A tyrosine on an exposed strand lay at the middle of the site, with a lysine in the loop before it and acidic residues on nearby helices. The target was a viroplasmin family protein from Vibrionaceae, and the binder was an antibody Fv. All structures and binding effects described here were inferred by computation, and none was observed experimentally.

Target sequence: MAKKKCAAHVVVQGHKPGVYTNFGDVKVQIDGYKGKVNWGCGSVVEAEQQYHAICAWRCSSPENKAEKLTLDKAKKIVASILG

Starting binder: VH: EVQLVESGGGLVQPGGSLRLSCAASGFTFSDYNMNWVRQAPGKGLEWVGEIDDENADYTTHYAESVKGRFTISRDDSKNSLYLQMNSLKTEDTAVYYCARFTYAVVYFGGSEAPQDPWGQGTTVTVSS VL: DIVMTQTPLSLSVTPGQPASISCKSSQSLVSYSGYNYLNWVLQKPGQSPQRLIYEASNRDSGVPDRFSGSGSGTDFTLKISRVEAEDVGVYYCMQYLSLYTFGQGTKLEIK

The predicted pose of the binder on its target:
């Protein structure tokens, strides 16, 4: 079976949220972080678009800015915005 | 401490083959994309190619100047990166570096960026 | 392919004077989020290359504040406010938007 290709990674909740190409750098951001939220993407462009969607959602209200997300909710937010 | 050490350089005739190695230590090698960069005598740096990590299914990418002649591989159990060079030409004469490049587009705060370590280089001379 | 063009290719500077190096890319290096996929790399005589500036303007740890990077999109500049003897070497810009490309290099010398 072909493995899933992840050319980039989104960290929504971690020590330094952002987009990373090396999983080792993702591990630095999620190790020891309670409530980590991260996932892989097929391209850097896709990862940036998804990360930006979360950032835009957080900026839309103070409640959103403060909300601690689950993986499932974060992905739903992305799907809603990029739809 | 992150270290990258290249080996396997030498003198080879045009049309010959050579295999370079890069031994990595001080980090979880299997989690990182790895690169080869070369520098011809008196010239600038030229990216040669990249092999992605396990999460990207070890996909390889090559500069057009070496495509079809060079093959990048890795053995994560040995923390080793390889460059197989076939059909060598005189313009392949260079110091060859292995390097780990970081890519991180969005940071919060004043935290330090991840390192981009380079090896010391190994010299390949292609001459009649 | 993204082409990186540096000017000048050679620069001879009196100690204590400023230096400026230009890097132009054939296409925009700005990310969707507004960050630039450009690094500056220094190769001192007899040494391996080392990153100096990342994301166009951020100094790496241990890099003196006399070094500053600026620019966005296709036009980038590295400035040294007061050149010192230890600054000699070859400076490269490097794009990492699509794989990797280096500029031709700018050799900095003390006159």
């Amino acid at each position: 079976m072909a493995k899933k290709k992840c050319a980039a990674h989104v960290v929504v909740q971690g020590h330094k949220p952002g987009v990373y190409t090396n999983f080792g750098d993702v591990k630095v951001q999620i190790d020891g972080y309670k409530g980590k939220v991260n996932w892989g993407c097929g391209s850097v462009v896709e990862a940036e678009q998804q990360y930006h969607a979360i950032c835009a959602w957080r900026c839309s209200s103070p409640e959103n800015k403060a909300e601690k997300l689950t993986l499932d909710k974060a992905k739903k937010i992305v799907a809603s915005i990029l739809g | 401490e992150v270290q990258l050490v290249e080996s396997g350089g030498g003198l080879v005739q045009p049309g010959g083959s050579l295999r370079l190695s890069c031994a990595a230590s001080g980090f979880t090698f299997s989690d990182y994309n790895m690169n080869w960069v070369r520098q011809a005598p008196g010239k600038g740096l030229e990216w040669v190619g990249e092999i992605d990590d396990e999460n990207a299914d070890y996909t390889t990418h090559y500069a057009e100047s070496v495509k079809g002649r060079f093959t990048i591989s890795r053995d994560d159990s040995k923390n080793s990166l390889y460059l197989q060079m076939n059909s060598l030409k005189t313009e392949d004469t260079a110091v060859y570096y292995c390097a780990r490049f970081t890519y991180a587009v969005v940071y919060f705060g004043g935290s330090e960026a991840p390192q981009d370590p380079w090896g010391q280089g190994t010299t390949v001379t292609v001459s009649s | 392919d993204i082409v990186m063009t540096q000017t000048p290719l050679s620069l001879s500077v009196t100690p204590g004077q400023p230096a400026s190096i230009s890097c132009k890319s054939s296409q925009s290096l700005v990310s969707y989020s507004g960050y630039n996929y450009l690094n500056w790399v220094l190769q001192k005589p007899g040494q391996s290359p080392q990153r100096l500036i990342y994301e166009a303007s951020n100094r790496d740890s241990g890099v003196p504040d006399r070094f500053s990077g600026s620019g966005s999109g296709t036009d980038f500049t590295l400035k040294i406010s007061r050149v010192e003897a230890e600054d000699v070497g070859v400076y490269y810009c490097m794009q990492y938007l699509s794989l990797y490309t280096f500029g031709q290099g700018t050799k900095l010398e003390i006159k």

Numbering is sequential along each chain. H: and L: mark the binder's heavy and light chains, and residues without a prefix belong to the target. Each trial was compared with the parent sequence, meaning the best design up to that point.

Trial 1 made the changes H:Tyr103Ser/L:Tyr37Arg. H:Tyr103, in CDR-H3, had rested against Val19, Thr21 and Val44, and both it and L:Tyr37, in CDR-L1, had hydrogen-bonded to Glu48. With the pair in place, predicted binding was far weaker than for the parent sequence. The variant could not be placed reliably on the target, and neither change could be blamed alone.

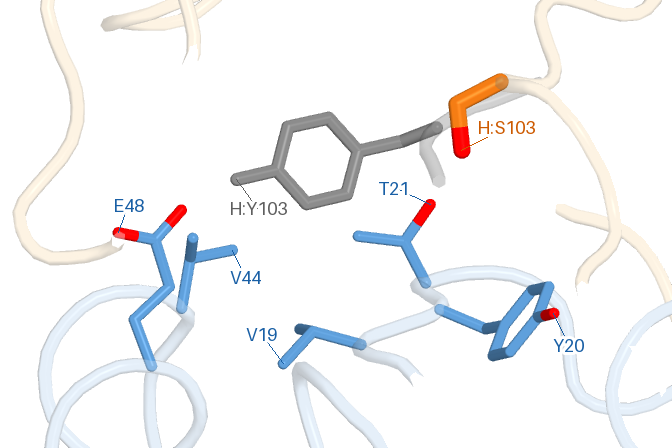
H:Tyr103Ser is overlaid on the parent's pose near Val19, Thr21, Val44 and Glu48, with the old side chain gray, the new one orange and target residues blue. These views use one predicted model apiece and draw its polar contacts as dashes; a bond that most other predictions lack is treated as absent in the text.

Trial 2 introduced H:Asp52Arg/H:Asn55His in CDR-H2. The aspartate had lacked a steady contact, while the asparagine had paired backbones with Cys6 and touched His9 and Phe23. In the model, the changes appeared to improve binding greatly, and both were carried forward. The histidine kept the asparagine's contacts, the arginine hydrogen-bonded to the Ala7 backbone, and H:Asn33 gained bonds to Thr21 and Asn22. Arginine's longer reach may have helped, but the two changes were not separated.

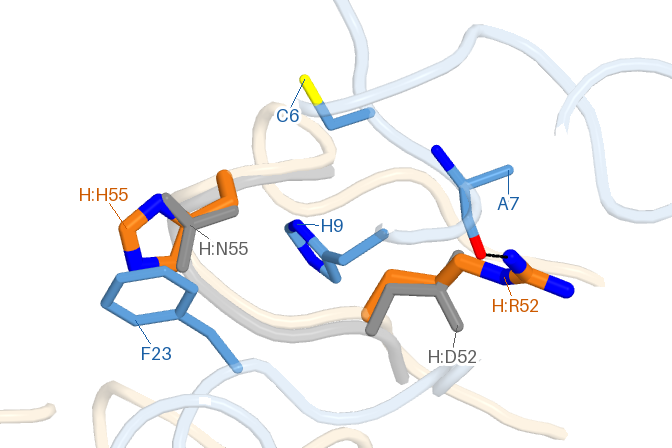
H:Asp52Arg/H:Asn55His is shown with Cys6, Ala7, His9 and Phe23.

In trial 3, H:Ala104Gly removed a CDR-H3 methyl group that had leaned on Tyr20. The change was predicted to leave the binder about as good as the parent sequence. Glycine made no lasting contact, suggesting that the methyl contributed little. Like every neutral change, it was set aside.

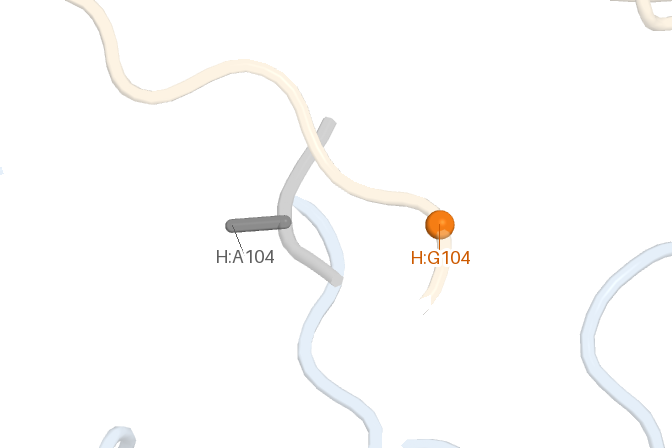
H:Ala104Gly is shown with the old binder overlaid on the new pose.

Trial 4, H:Tyr32Leu, replaced a CDR-H1 ring that had lain against Asn22 and Gly24 and hydrogen-bonded to Asp25. The modelled association seemed to deteriorate sharply, and no dependable pose emerged. A branched leucine probably could not match a flat ring at the start of this helix.

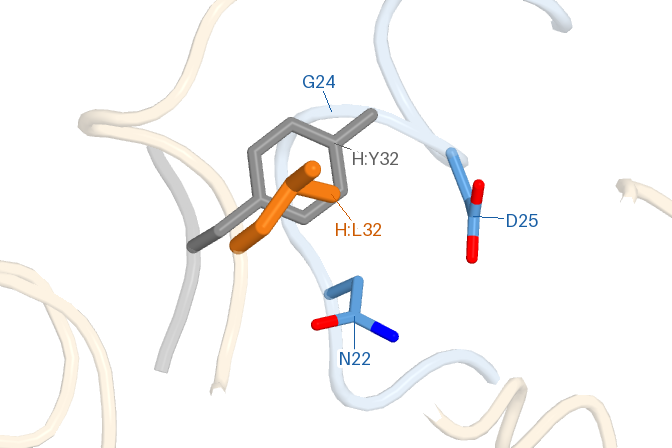
H:Tyr32Leu is shown beside Asn22, Gly24 and Asp25.

Trial 5 tested H:Tyr103Asn, where the tyrosine had paired backbones with Thr21, touched Thr21 and Val44, and bonded to Glu48. With asparagine in place, computed binding was about the same. Only packing against Thr21 remained, so the ring and its bond to Glu48 seemed dispensable.

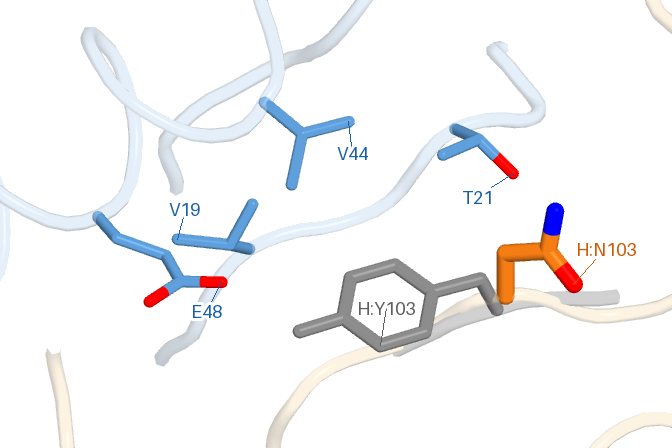
H:Tyr103Asn is shown with Val19, Thr21, Val44 and Glu48.

Trial 6 made H:Val105Asn/H:Val106Tyr in CDR-H3. The first valine had paired backbones with Val19 and touched Val19 and Glu48, and the second had touched Gly18 and Tyr20. The changes appeared to have no net effect on predicted binding. The asparagine kept the pairing and added a bond to the Val19 backbone, while the tyrosine met Lys16 and Tyr20. A contact made through the backbone may explain this tolerance.

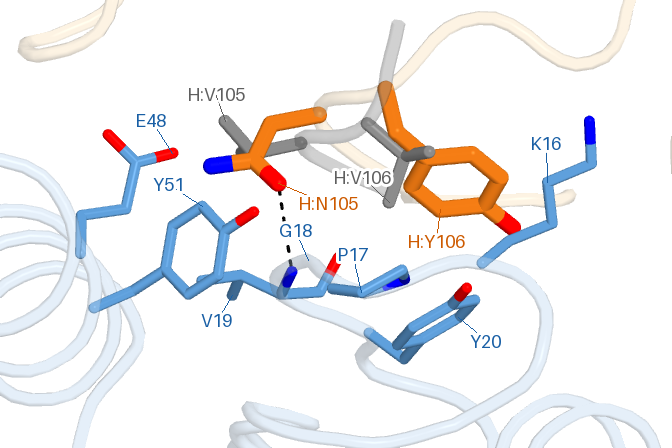
H:Val105Asn/H:Val106Tyr is shown along Lys16 to Tyr20, with Glu48 and Tyr51.

In trial 7, L:Tyr37Phe deleted a hydroxyl that had bonded to Glu48. The change was predicted to yield a better binder than the parent sequence, and it was kept. Phenylalanine itself had no steady contact. Glu48 also lost its bond to H:Tyr103 but gained bonds to L:Ser33, and H:Val106 reached Lys16. The benefit was therefore probably indirect.

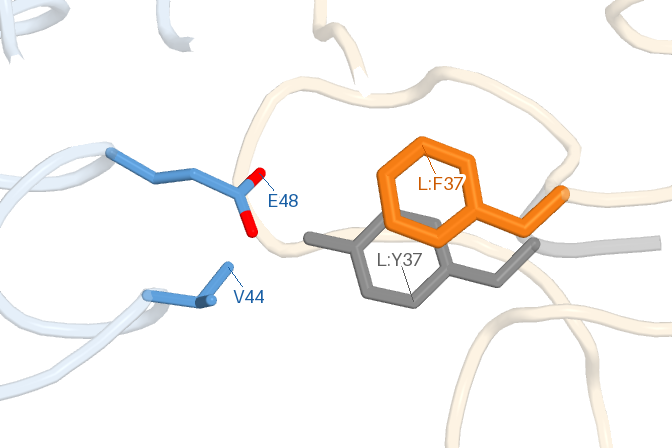
L:Tyr37Phe is shown near Val44 and Glu48.

Trial 8, H:Phe108Ala, removed a CDR-H3 ring that had pressed against Lys16 and Tyr20. The computed association seemed to deteriorate severely. Alanine did not engage the target, and new bonds from H:Thr102 to Asp25 and H:Tyr103 to Thr21 did not compensate. A large side chain was probably needed to cover this surface.

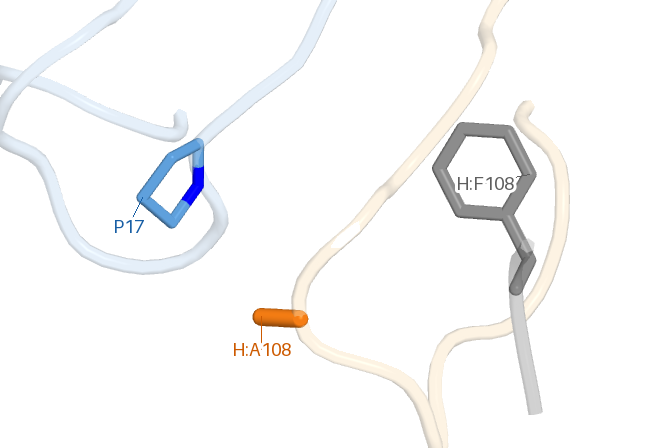
H:Phe108Ala is shown near Pro17, with the old binder overlaid on the new pose.

Trial 9 made H:Glu112Tyr in CDR-H3, where the glutamate had formed a salt bridge with Lys16. With tyrosine in place, predicted binding was stronger, and the variant became the parent sequence. The ring settled among Lys16, Tyr20, Asp25 and Val28 and hydrogen-bonded to Asp25. H:Tyr107 gained backbone pairing with Pro17, while H:Tyr32 lost its bonds to Gly24 and Asp25. Burying this patch was plausibly worth more than the salt bridge, for which water competes.

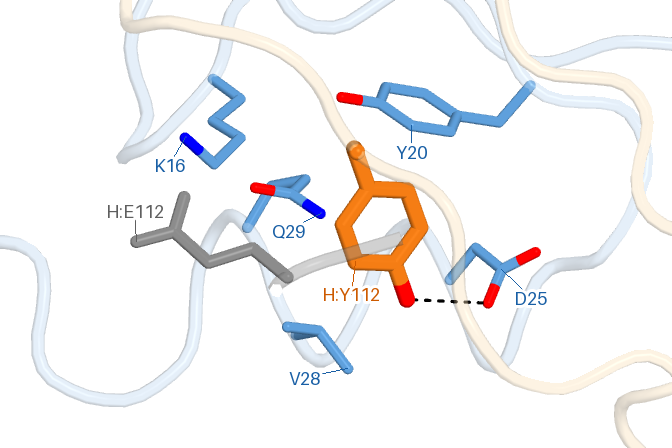
H:Glu112Tyr is shown among Lys16, Tyr20, Asp25 and Val28, with the old binder overlaid on the new pose.

Trial 10 introduced H:Thr28Val/H:Phe108Tyr. The CDR-H1 threonine had only grazed Lys27, and the phenylalanine by then rested on Pro17. The pair appeared to make no difference to modelled binding. Valine had no regular contact and tyrosine stayed on Pro17, consistent with either ring serving there.

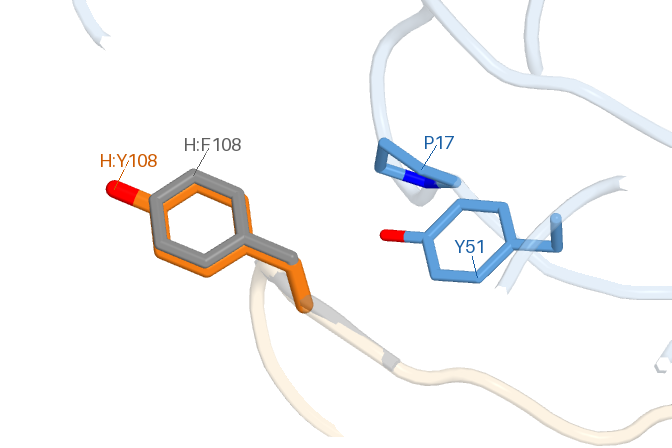
H:Phe108Tyr is shown with Pro17 and Tyr51.

In trial 11, H:Tyr112Phe removed the hydroxyl that had bonded to Asp25. The binder was predicted to be essentially unchanged. Phenylalanine retained the packing against Lys16, Tyr20, Asp25 and Val28, which pointed to the ring as the useful part.

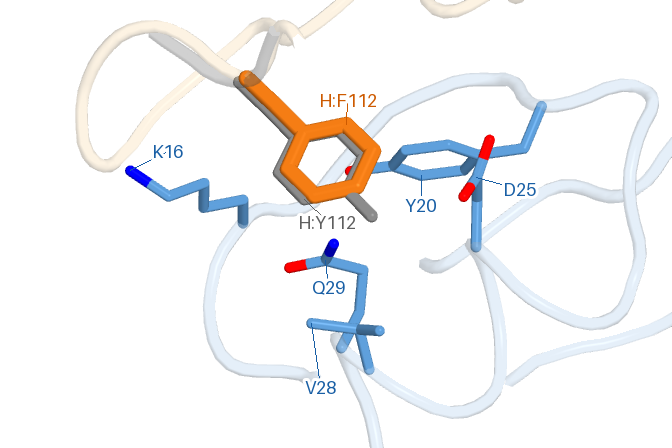
H:Tyr112Phe is shown among Lys16, Tyr20, Asp25 and Val28.

Trial 12, H:Gly110Tyr, enlarged a CDR-H3 residue that had just brushed Lys16. The modelled association seemed to hold. The new ring lay against Lys16 and Pro17, and CDR-L1 gained bonds to Glu48, but H:Val106 and H:Gly109 let go of Lys16. Gains and losses may have cancelled.

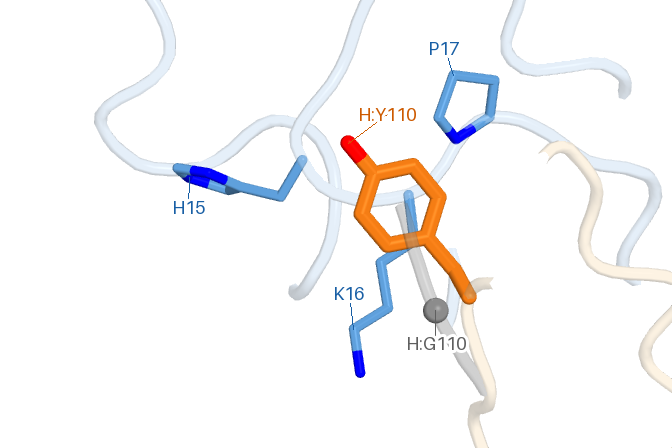
H:Gly110Tyr is shown beside His15, Lys16 and Pro17.

Trial 13 made L:Tyr32Phe in CDR-L1, where the tyrosine had lain along the helical residues Glu48, Gln49 and His52. With phenylalanine in place, expected binding was about equal to that of the parent sequence. Only the His52 contact persisted, so the others probably added little.

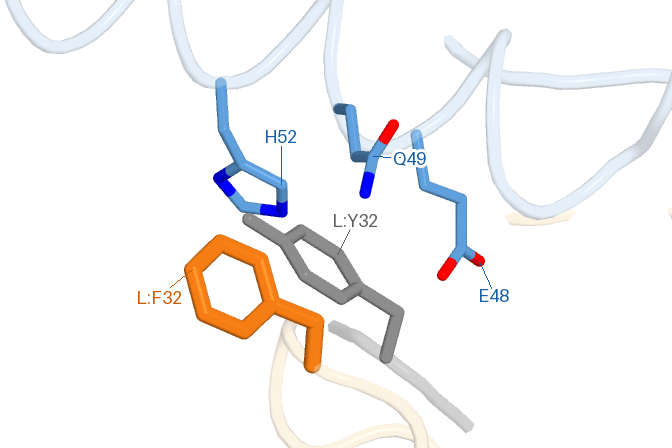
L:Tyr32Phe is shown with Glu48, Gln49 and His52.

Trial 14, H:Tyr112Val, replaced the ring lodged among Lys16, Tyr20, Asp25 and Val28. The change appeared to impair predicted binding. Valine made no steady contact, and H:Tyr107 lost Pro17, Gly18 and Tyr51, although H:Tyr32 regained its hydrogen bonds. Valine, though hydrophobic, was presumably too short to fill the space.

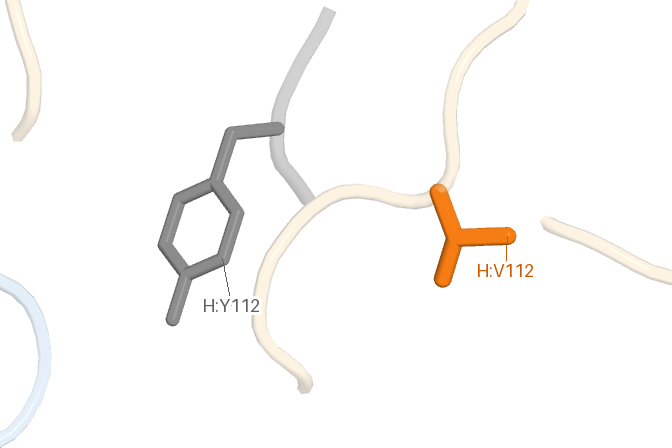
H:Tyr112Val is shown with the old binder overlaid on the new pose.

Trial 15 tested H:His55Tyr, where the histidine had paired backbones with Cys6 and touched His9 and Phe23. The change was predicted to leave the binder neither better nor poorer. Tyrosine made the same contacts, as asparagine had earlier, suggesting that the position accepted several side chains.

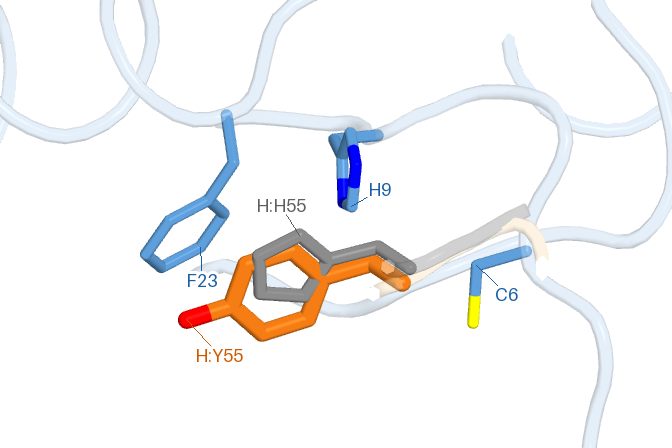
H:His55Tyr is shown with Cys6, His9 and Phe23.

In trial 16, H:Tyr103Phe altered a residue that had paired backbones with Thr21 and rested on Thr21 and Val44. The computed association seemed to hold steady. All these contacts survived, presumably because none needed the hydroxyl.

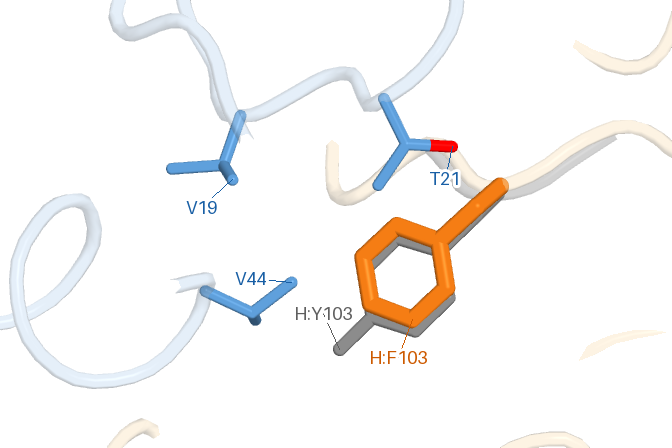
H:Tyr103Phe is shown near Val19, Thr21 and Val44.

Trial 17 made H:Thr102Val/H:Gly109Trp in CDR-H3. The threonine had skimmed Asn22 and Asp25, and the glycine backbone had bonded to Lys16. With both changes in place, predicted binding was weaker. Valine kept the glancing contacts, but tryptophan lost the Lys16 bond. The loop may have needed glycine's flexibility, although a cost from the valine could not be excluded.

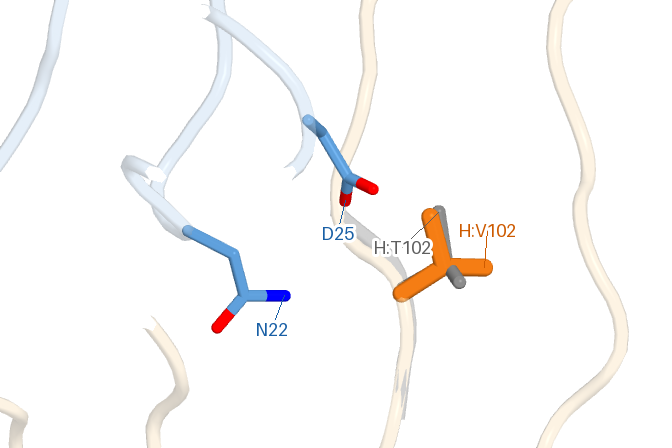
H:Thr102Val is shown beside Asn22 and Asp25.

Trial 18, L:Ser33Asn, replaced a CDR-L1 serine that had hydrogen-bonded to Glu48 and His52. The change appeared to have no real effect on modelled binding. Asparagine met both residues only lightly, so those bonds probably contributed little by themselves.

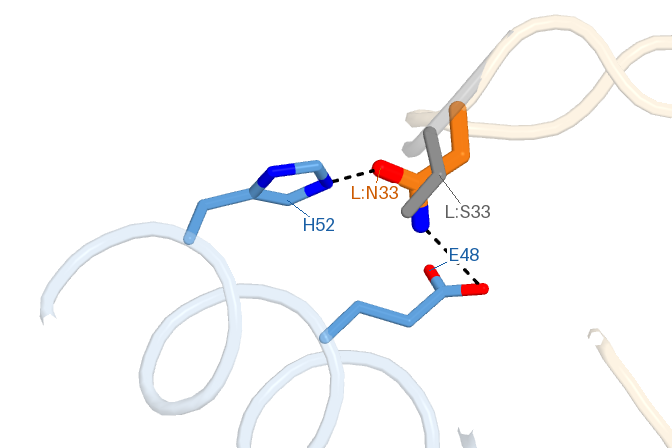
L:Ser33Asn is shown with Glu48 and His52.

The best design overall was that of trial 9, carrying H:Asp52Arg/H:Asn55His/H:Glu112Tyr/L:Tyr37Phe. It was predicted to bind far better than the starting binder, and its interface was modelled with confidence.

Final binder: VH: EVQLVESGGGLVQPGGSLRLSCAASGFTFSDYNMNWVRQAPGKGLEWVGEIRDEHADYTTHYAESVKGRFTISRDDSKNSLYLQMNSLKTEDTAVYYCARFTYAVVYFGGSYAPQDPWGQGTTVTVSS VL: DIVMTQTPLSLSVTPGQPASISCKSSQSLVSYSGYNFLNWVLQKPGQSPQRLIYEASNRDSGVPDRFSGSGSGTDFTLKISRVEAEDVGVYYCMQYLSLYTFGQGTKLEIK

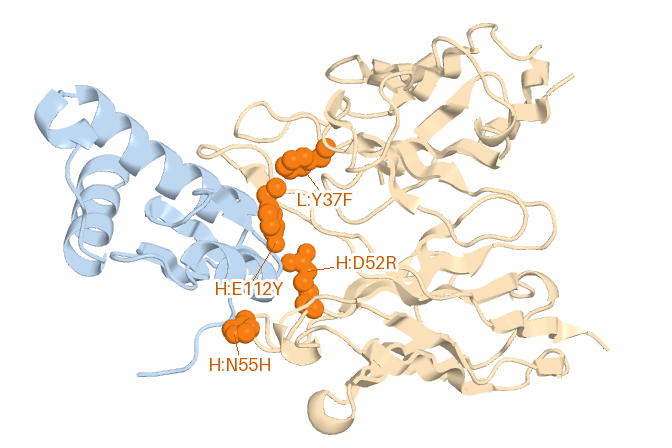
The whole final complex is shown with the target pale blue, the binder pale orange and the side chains that differ from the start as orange spheres.

The predictions favored a CDR-H3 that paired its backbone with Pro17, Val19 and Thr21, through H:Tyr107, H:Val105 and H:Tyr103, with aromatic rings packed around it. Phenylalanine or tyrosine suited H:108, on Pro17, and H:112, among Lys16, Tyr20, Asp25 and Val28. Tyrosine was preferred at H:32, over Asn22 and Gly24, while the neighboring H:Asp31, which was never varied, formed a salt bridge with Lys27. Arginine at H:52 together with histidine or tyrosine at H:55 suited the region around Cys6, and phenylalanine was favored over tyrosine at L:37.

Individual side-chain hydrogen bonds to Glu48 and Asp25 seemed to matter little, and H:103 to H:106 tolerated several substitutions. The predictions argued against replacing the rings at H:32, H:108 or H:112 with smaller aliphatic side chains, and against the pairs H:Tyr103Ser/L:Tyr37Arg and H:Thr102Val/H:Gly109Trp.